Varying an antibody Fv against ribosomal protein uS11m

The target is small ribosomal subunit protein uS11m from Marchantia polymorpha: MQKKHGITNMQKKHCITYIQSTFGNTIITLTDYNGNTKTWSSSGSVGFKGSRRSTNYAAQATAENAARVAIQLGFKFVEVRIKGLGYGKESSLRGLKLGGLIITKIRDVTPTPHNGCRPPKKRRV

The starting Fv, numbered sequentially along its heavy (H:) and light (L:) chains, is: VH: QVQLVQSGAEVKKPGSSVKVSCKASGYTITSYSISWVRQAPGQGLEYLGYIVPKFDLPNYNDKFKGRVTITADKSTSTAYMELSSLRSEDTAVYYCARSPLEYIFSSFDVWGQGTMVTVSS VL: DVVMTQSPLSLPVTLGQPASISCRSSQSLLKSDGNTYLYWFQQRPGQSPRRLIYKASNRSSGVPDRFSGSGSGTDFTLKISRVEAEDVGVYYCMQGLYTPPTFGQGTKLEIK

Structure prediction before any mutation:
């Protein structure tokens, strides 16, 4: 099978960023459109320790670091997928912008809890 | 029904500022971006920037960076565009328009009615 | 910025006849997702713009089927199969792939 030549010059400039926010950490994974991981950062990996890893400042710094690496790799545009219930979703988006990436899409993929049972209906007479 | 309803016409002096409002109804404002586009009399359309209200995330056309500020108030479902240091060439109709977050600065499937801003000395 | 060039800028048309408006982009608008980020808007006299076509060829809700969009890459066409009196106005193409989004100069459609 011939190698597919479907990656345009513009497609090479697009990446996907997964922001995983937990109550204790922010983890940012950056992939190309084929799903190949190009870099990752966490609030711990950029030097924040203990409870400071869960701060908005840590989330912003983590995202900014990932975005600067992405810029050095030749990316310009980012589609963002956000997951989790932790703090720092908004700060992570600001960090991506500060690092030089242009955000083109935002999708929150946080799973919703299973619905509970309905209350019983009143008996009709 | 989905609507974007803008504030009324304004007459301003050069060097002053204007703030135009855009109130959204009939949909959830946090599911969309709000963009601002202007049209000088007899001219084409020019993009100013957007805001994503869910994340308080603005972005601006570099031509207007430093003079334009775009904000949103989620509690009132209202976006705002403020343009400072007004000049006569800023005389235009200013429109707001929405896009789904999948196409943050494109789509523009619903437009406001427009707000005429006149800058004259 | 991506330059969008429309042709013609003025388009007098006889009622019931077809009309065709061309739009050229200085860069390809095809994205790796298979979508082409080209949009058409209609602005009737004294009104706000209205989206007619999104992603090159998809009609917006409520737009009559006499409007069709075509093209890919850098060259695009809006066609009106049979012009009606209500079609008078200015038509704009727009690219929505790169920030800032940019518009063509507009094509004024008039009934002659």

All structures and binding outcomes here are computed predictions, not experimental measurements.

The first variant, H:L101→D with H:F105→V in CDR-H3, scores far below the start. Originally, H:L101 makes a backbone-to-backbone hydrogen bond with target I106, and H:F105 rests on target T104. The variant has no reliable pose, so any cause is an inference: a charge beside nonpolar I106 may be costly, as may losing the ring against T104.

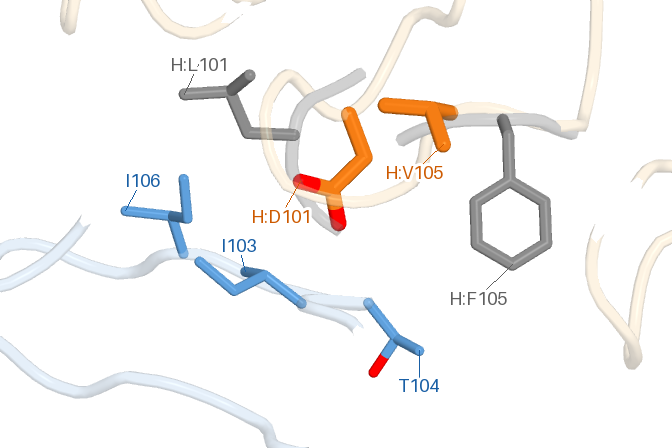
H:L101→D and H:F105→V are overlaid on the earlier pose near target I103, T104 and I106, with old side chains gray, new ones orange and target residues blue. Only one of the repeated predictions is pictured each time, with dashes for its possible hydrogen bonds; the description keeps to bonds found in a majority of the models.

H:Y50→W in CDR-H2 with L:Q27→F in CDR-L1 also scores far below the start. H:Y50 only grazes target I103, as L:Q27 does target M10. The variant cannot be placed with confidence. Its larger rings may not fit, but such faint contacts explain little.

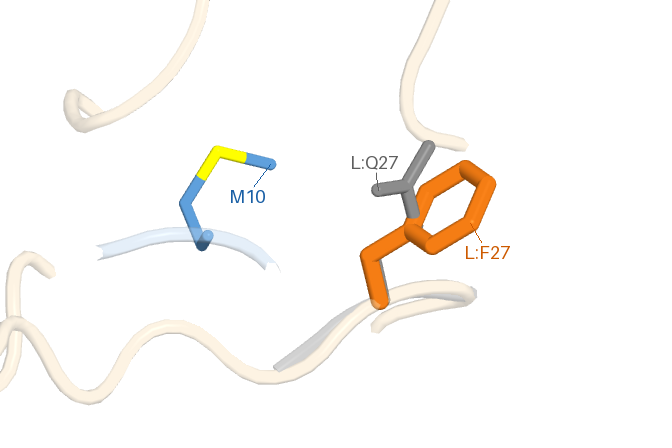
L:Q27→F is laid onto the earlier pose beside target M10.

Pairing H:F55→W in CDR-H2 with L:T99→R in CDR-L3 scores far below the start. H:F55 sits on a hydrophobic patch of target I82, L93 and I106, while L:T99 meets target I102. The new contacts are uncertain, but tryptophan may crowd the patch, and charged arginine seems a poor partner for isoleucine.

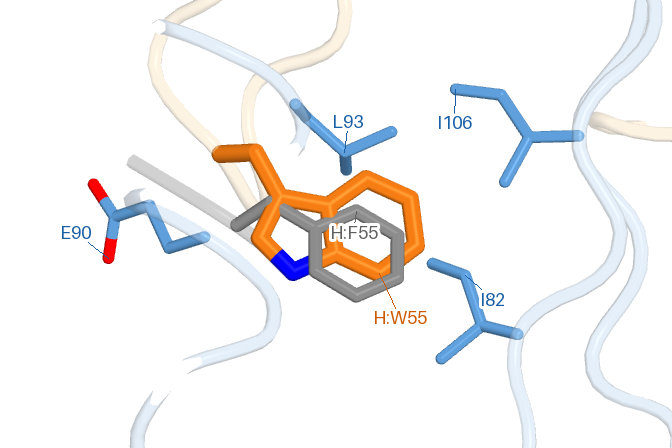
H:F55→W is shown with target I82, E90, L93 and I106.

With H:Y50→F and H:D56→R, both in CDR-H2, the design scores far below the start. H:D56 lies near target E90, another negative charge, so arginine looks helpful on paper, yet no dependable pose emerges. The old contacts do not say whether the long arginine or the lost tyrosine hydroxyl near target I103 is responsible.

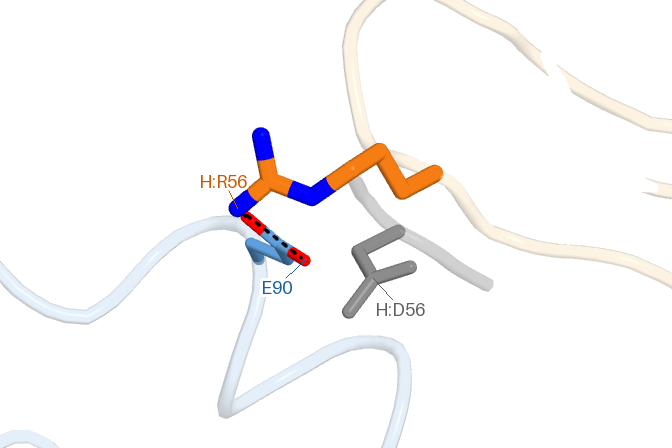
H:D56→R appears beside target E90.

H:L57→G in CDR-H2 plus H:F105→Y scores far below the start. H:L57 lightly brushes target L93, K97, I103 and I106, and the variant's placement is unresolved. Glycine removes that side chain and may loosen the loop, while tyrosine adds a hydroxyl that may lack room near target T104.

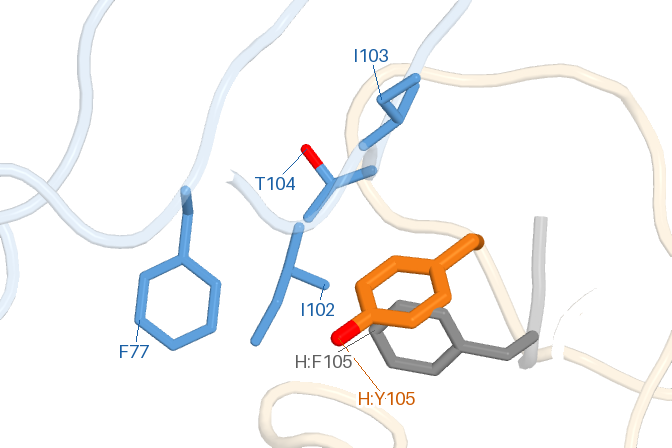
H:F105→Y is overlaid on the earlier pose with target F77, I102, I103 and T104.

A variant carrying H:L101→W and L:Q27→F scores far below the start and has no trustworthy pose. Tryptophan could in principle keep the backbone bond to target I106, but its bulk may push the backbones apart. The phenylalanine near target M10 could equally be at fault.

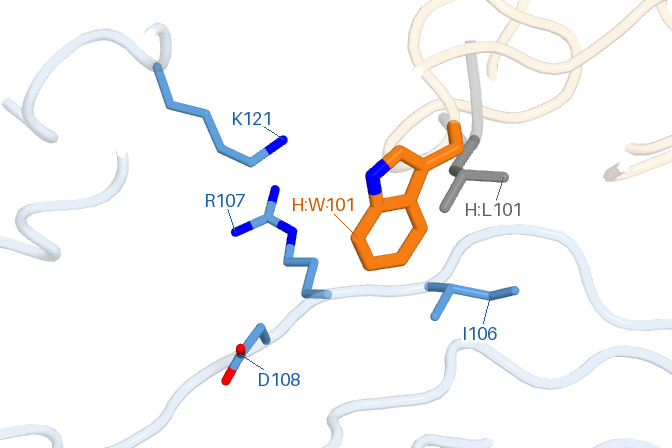
H:L101→W is drawn with target I106, R107, D108 and K121.

Combining H:F55→L and H:N59→I in CDR-H2 scores far below the start, again without a settled pose. Leucine may cover target I82, L93 and I106 less fully than the ring does. Isoleucine, meanwhile, replaces a polar group at the fringe of charged target K97.

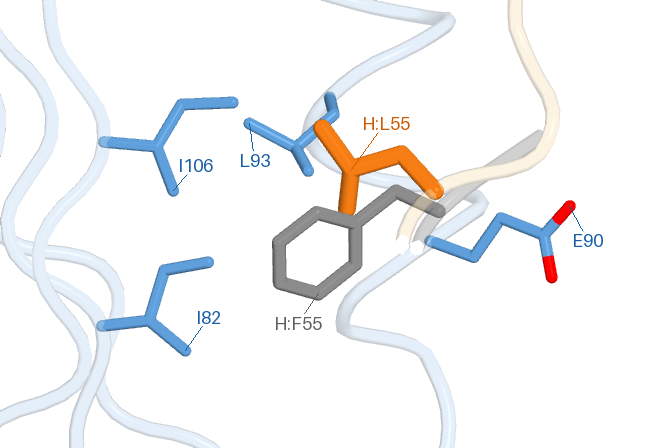
H:F55→L is laid onto the earlier pose among target I82, E90, L93 and I106.

H:L101→W with H:I104→T in CDR-H3 scores far below the start. H:I104 lies along target I103, T104, K105 and I106, the stretch that H:L101 bonds to. The new arrangement is unclear, but smaller, polar threonine may weaken that packing, and the tryptophan remains a suspect.

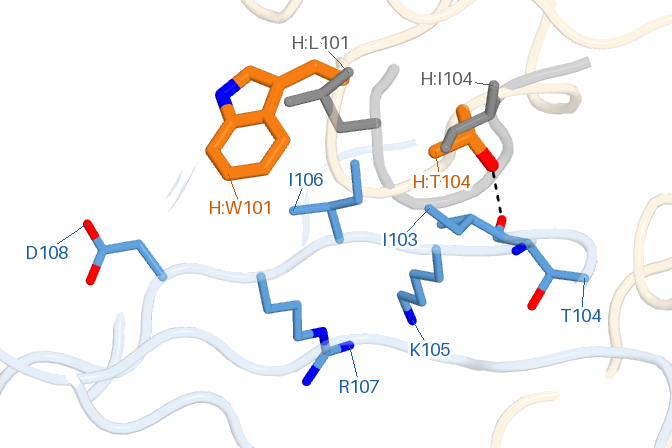
H:I104→T and H:L101→W are shown along target I103 through D108.

H:F55→Y with L:K31→H in CDR-L1 scores above the start and becomes the working design. H:Y55 keeps the contacts with target I82, L93 and I106 and adds E90, so a similar ring with a polar tip seems to suit this patch and its charged rim. L:31 trades a salt bridge with target E79 for packing and a hydrogen bond with target Y33.

Elsewhere, salt bridges form from H:E102 to target R107 and from L:D33 to target K105. L:Y37 also hydrogen-bonds to that lysine, while H:I104 loses its packing on target I103. Neither substitution can take the credit alone.

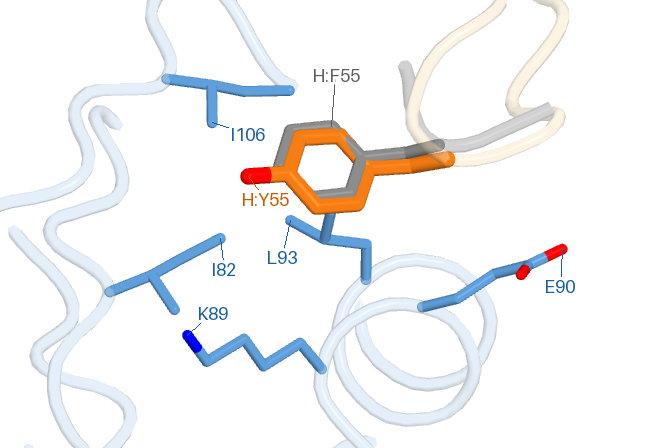
H:F55→Y appears with target I82, K89, E90, L93 and I106.

Adding H:I104→P and, in CDR-L1, L:L30→Q scores far below the working design. H:I104 lies against target T104, K105 and I106, whereas L:L30 hardly reaches target Q11. No reliable pose results. Proline restricts the backbone and lacks an amide hydrogen, so it may distort CDR-H3, though the glutamine could contribute.

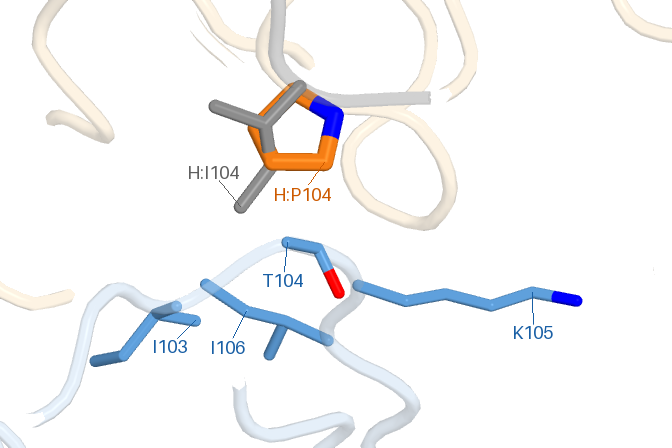
H:I104→P is drawn beside target I103, T104, K105 and I106.

The single substitution L:H31→T scores above the working design and is carried forward. Histidine's contacts with target Y33 give way to a hydrogen bond with target H14, plausibly a good use of threonine's hydroxyl. L:D33 now leans on target Y33, H:I104 regains target I103, and H:D56 is no longer close to target E90. These shifts may outweigh the lost packing of H:I104 on target K105 and of L:Y98 on target M10.

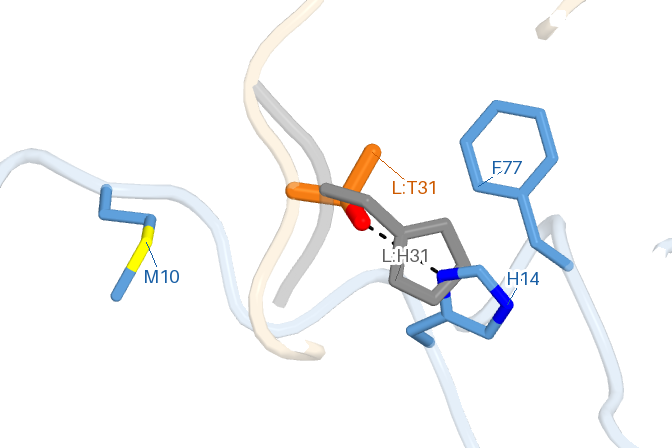
L:H31→T is shown near target M10, H14 and F77, with the old binder laid onto the new pose.

With H:L57→W and the CDR-L1 substitution L:D33→Y, the variant scores far below the working design. Beforehand, H:L57 nestles against target L93, R94 and K97 on a helix, and L:D33 against target Y33. The new pose is uncertain, but either large ring could overfill an occupied space.

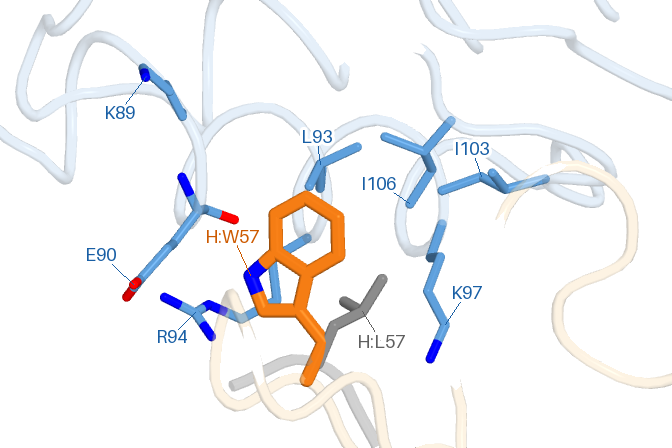
H:L57→W is overlaid on the earlier pose near target L93, R94, K97, I103 and I106.

L:T31→H with L:N35→W, both in CDR-L1, scores below the working design. Histidine exchanges the bond to target H14 for one to target E79 and packing on target Y33. L:N35 only skims target K105, and tryptophan finds no lasting contact. H:I104 recovers target K105 and L:Y98 recovers target M10, but L:D33 leaves target Y33. Undoing the favorable threonine may be enough to explain the drop.

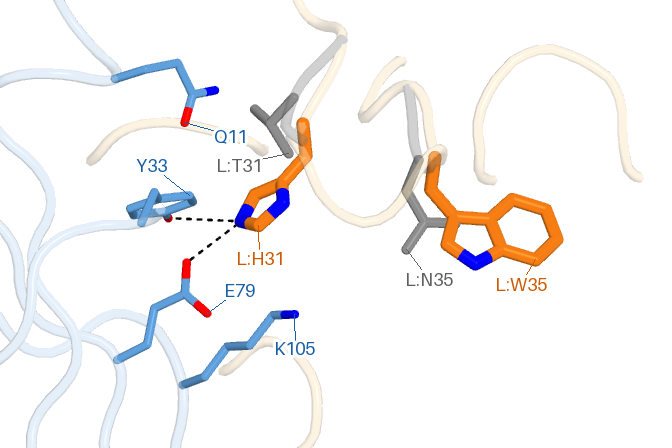
L:T31→H and L:N35→W appear with target Q11, Y33, E79 and K105, with the old binder laid onto the new pose.

Together, H:L101→V and the CDR-L1 substitution L:Y37→F score far below the working design. Before the change, H:L101 holds its backbone bond to target I106 and L:Y37 just reaches target K105. Afterward, the binder's position is in doubt. Valine branches close to the backbone and may disturb that bond, while phenylalanine lacks the hydroxyl that could engage the lysine.

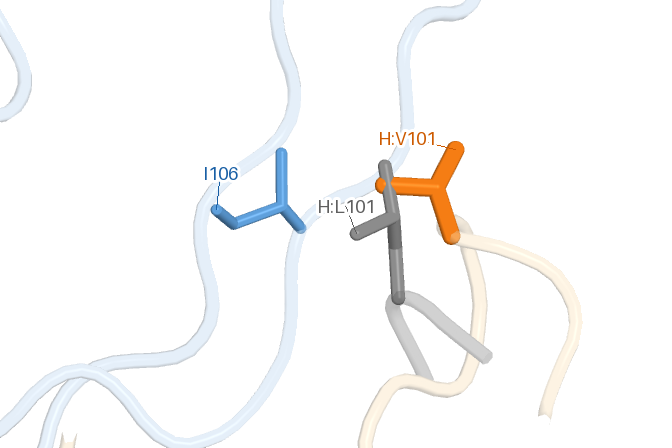
H:L101→V is shown beside target I106.

L:T31→H with L:T99→A scores above the working design, and both are kept. Histidine gives up the bond to target H14 and settles against target M10 and Y33. Where L:T99 only grazes target I102, alanine fits against both F77 and I102. H:Y50 gains a hydrogen bond to the backbone of target I103, and H:L57 packs against that residue. In return, H:K54 loses a salt bridge with target D108, L:D33 leaves target Y33, and H:D56 is again near target E90.

Only the alanine separates this variant from the earlier, lower-scoring working design with L:H31, which points to L:T99→A as the useful change. Its small methyl group probably lets CDR-L3 sit closer.

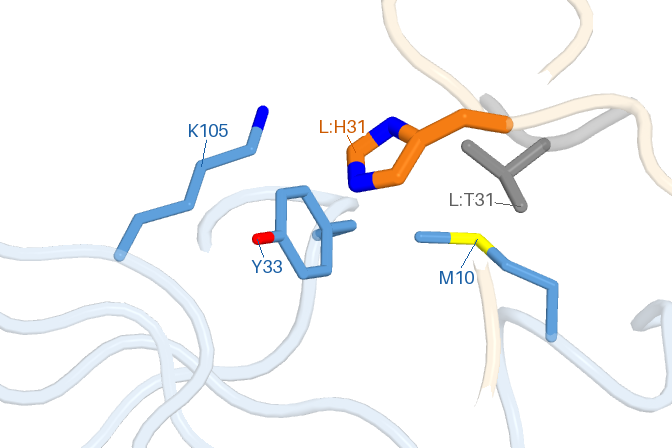
L:T31→H is drawn near target M10, Y33 and K105, with the old binder laid onto the new pose.

The best design overall carries H:F55→Y, L:K31→H and L:T99→A. It scores far above the start, and its interface is predicted with confidence. Its sequence is: VH: QVQLVQSGAEVKKPGSSVKVSCKASGYTITSYSISWVRQAPGQGLEYLGYIVPKYDLPNYNDKFKGRVTITADKSTSTAYMELSSLRSEDTAVYYCARSPLEYIFSSFDVWGQGTMVTVSS VL: DVVMTQSPLSLPVTLGQPASISCRSSQSLLHSDGNTYLYWFQQRPGQSPRRLIYKASNRSSGVPDRFSGSGSGTDFTLKISRVEAEDVGVYYCMQGLYAPPTFGQGTKLEIK

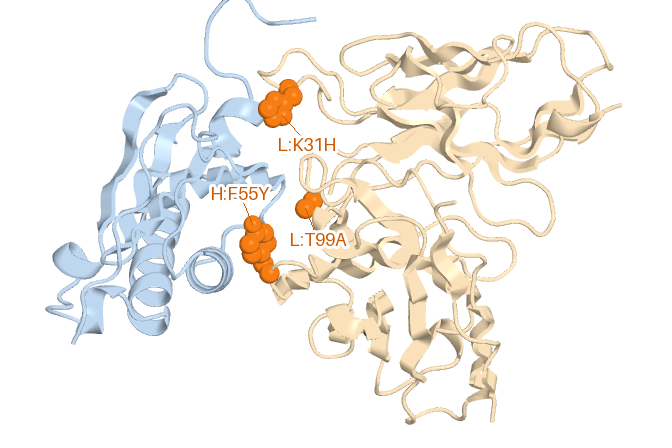
The final complex is shown with the target pale blue, the binder pale orange and the side chains that differ from the start as orange spheres.

The predictions favor a binder whose CDR-H3 runs along target I103 to R107. H:L101 and H:I104 make backbone hydrogen bonds there, with H:I104 and H:F105 adding nonpolar packing. Acidic H:E102 and L:D33 pair with target R107 and K105, and the tyrosines H:Y50 and L:Y37 hydrogen-bond to the same stretch. Around target L93, the preferred side chains are tyrosine at H:55 and leucine at H:57.

On the light chain, the predictions favor a small nonpolar residue at L:99 against target F77 and I102, next to L:L97 and L:Y98, which cover target M10 and H14. L:31 does well with a polar side chain shorter than lysine: threonine outscores histidine alongside L:T99, though the best design pairs histidine with L:A99.

The changes to avoid appear to be new tryptophans at the interface, arginine at H:56 or L:99, loss of the ring at H:55, and replacement of H:L57, H:L101, H:I104 or H:F105. Each was tested only with a second substitution, so these warnings remain inferences.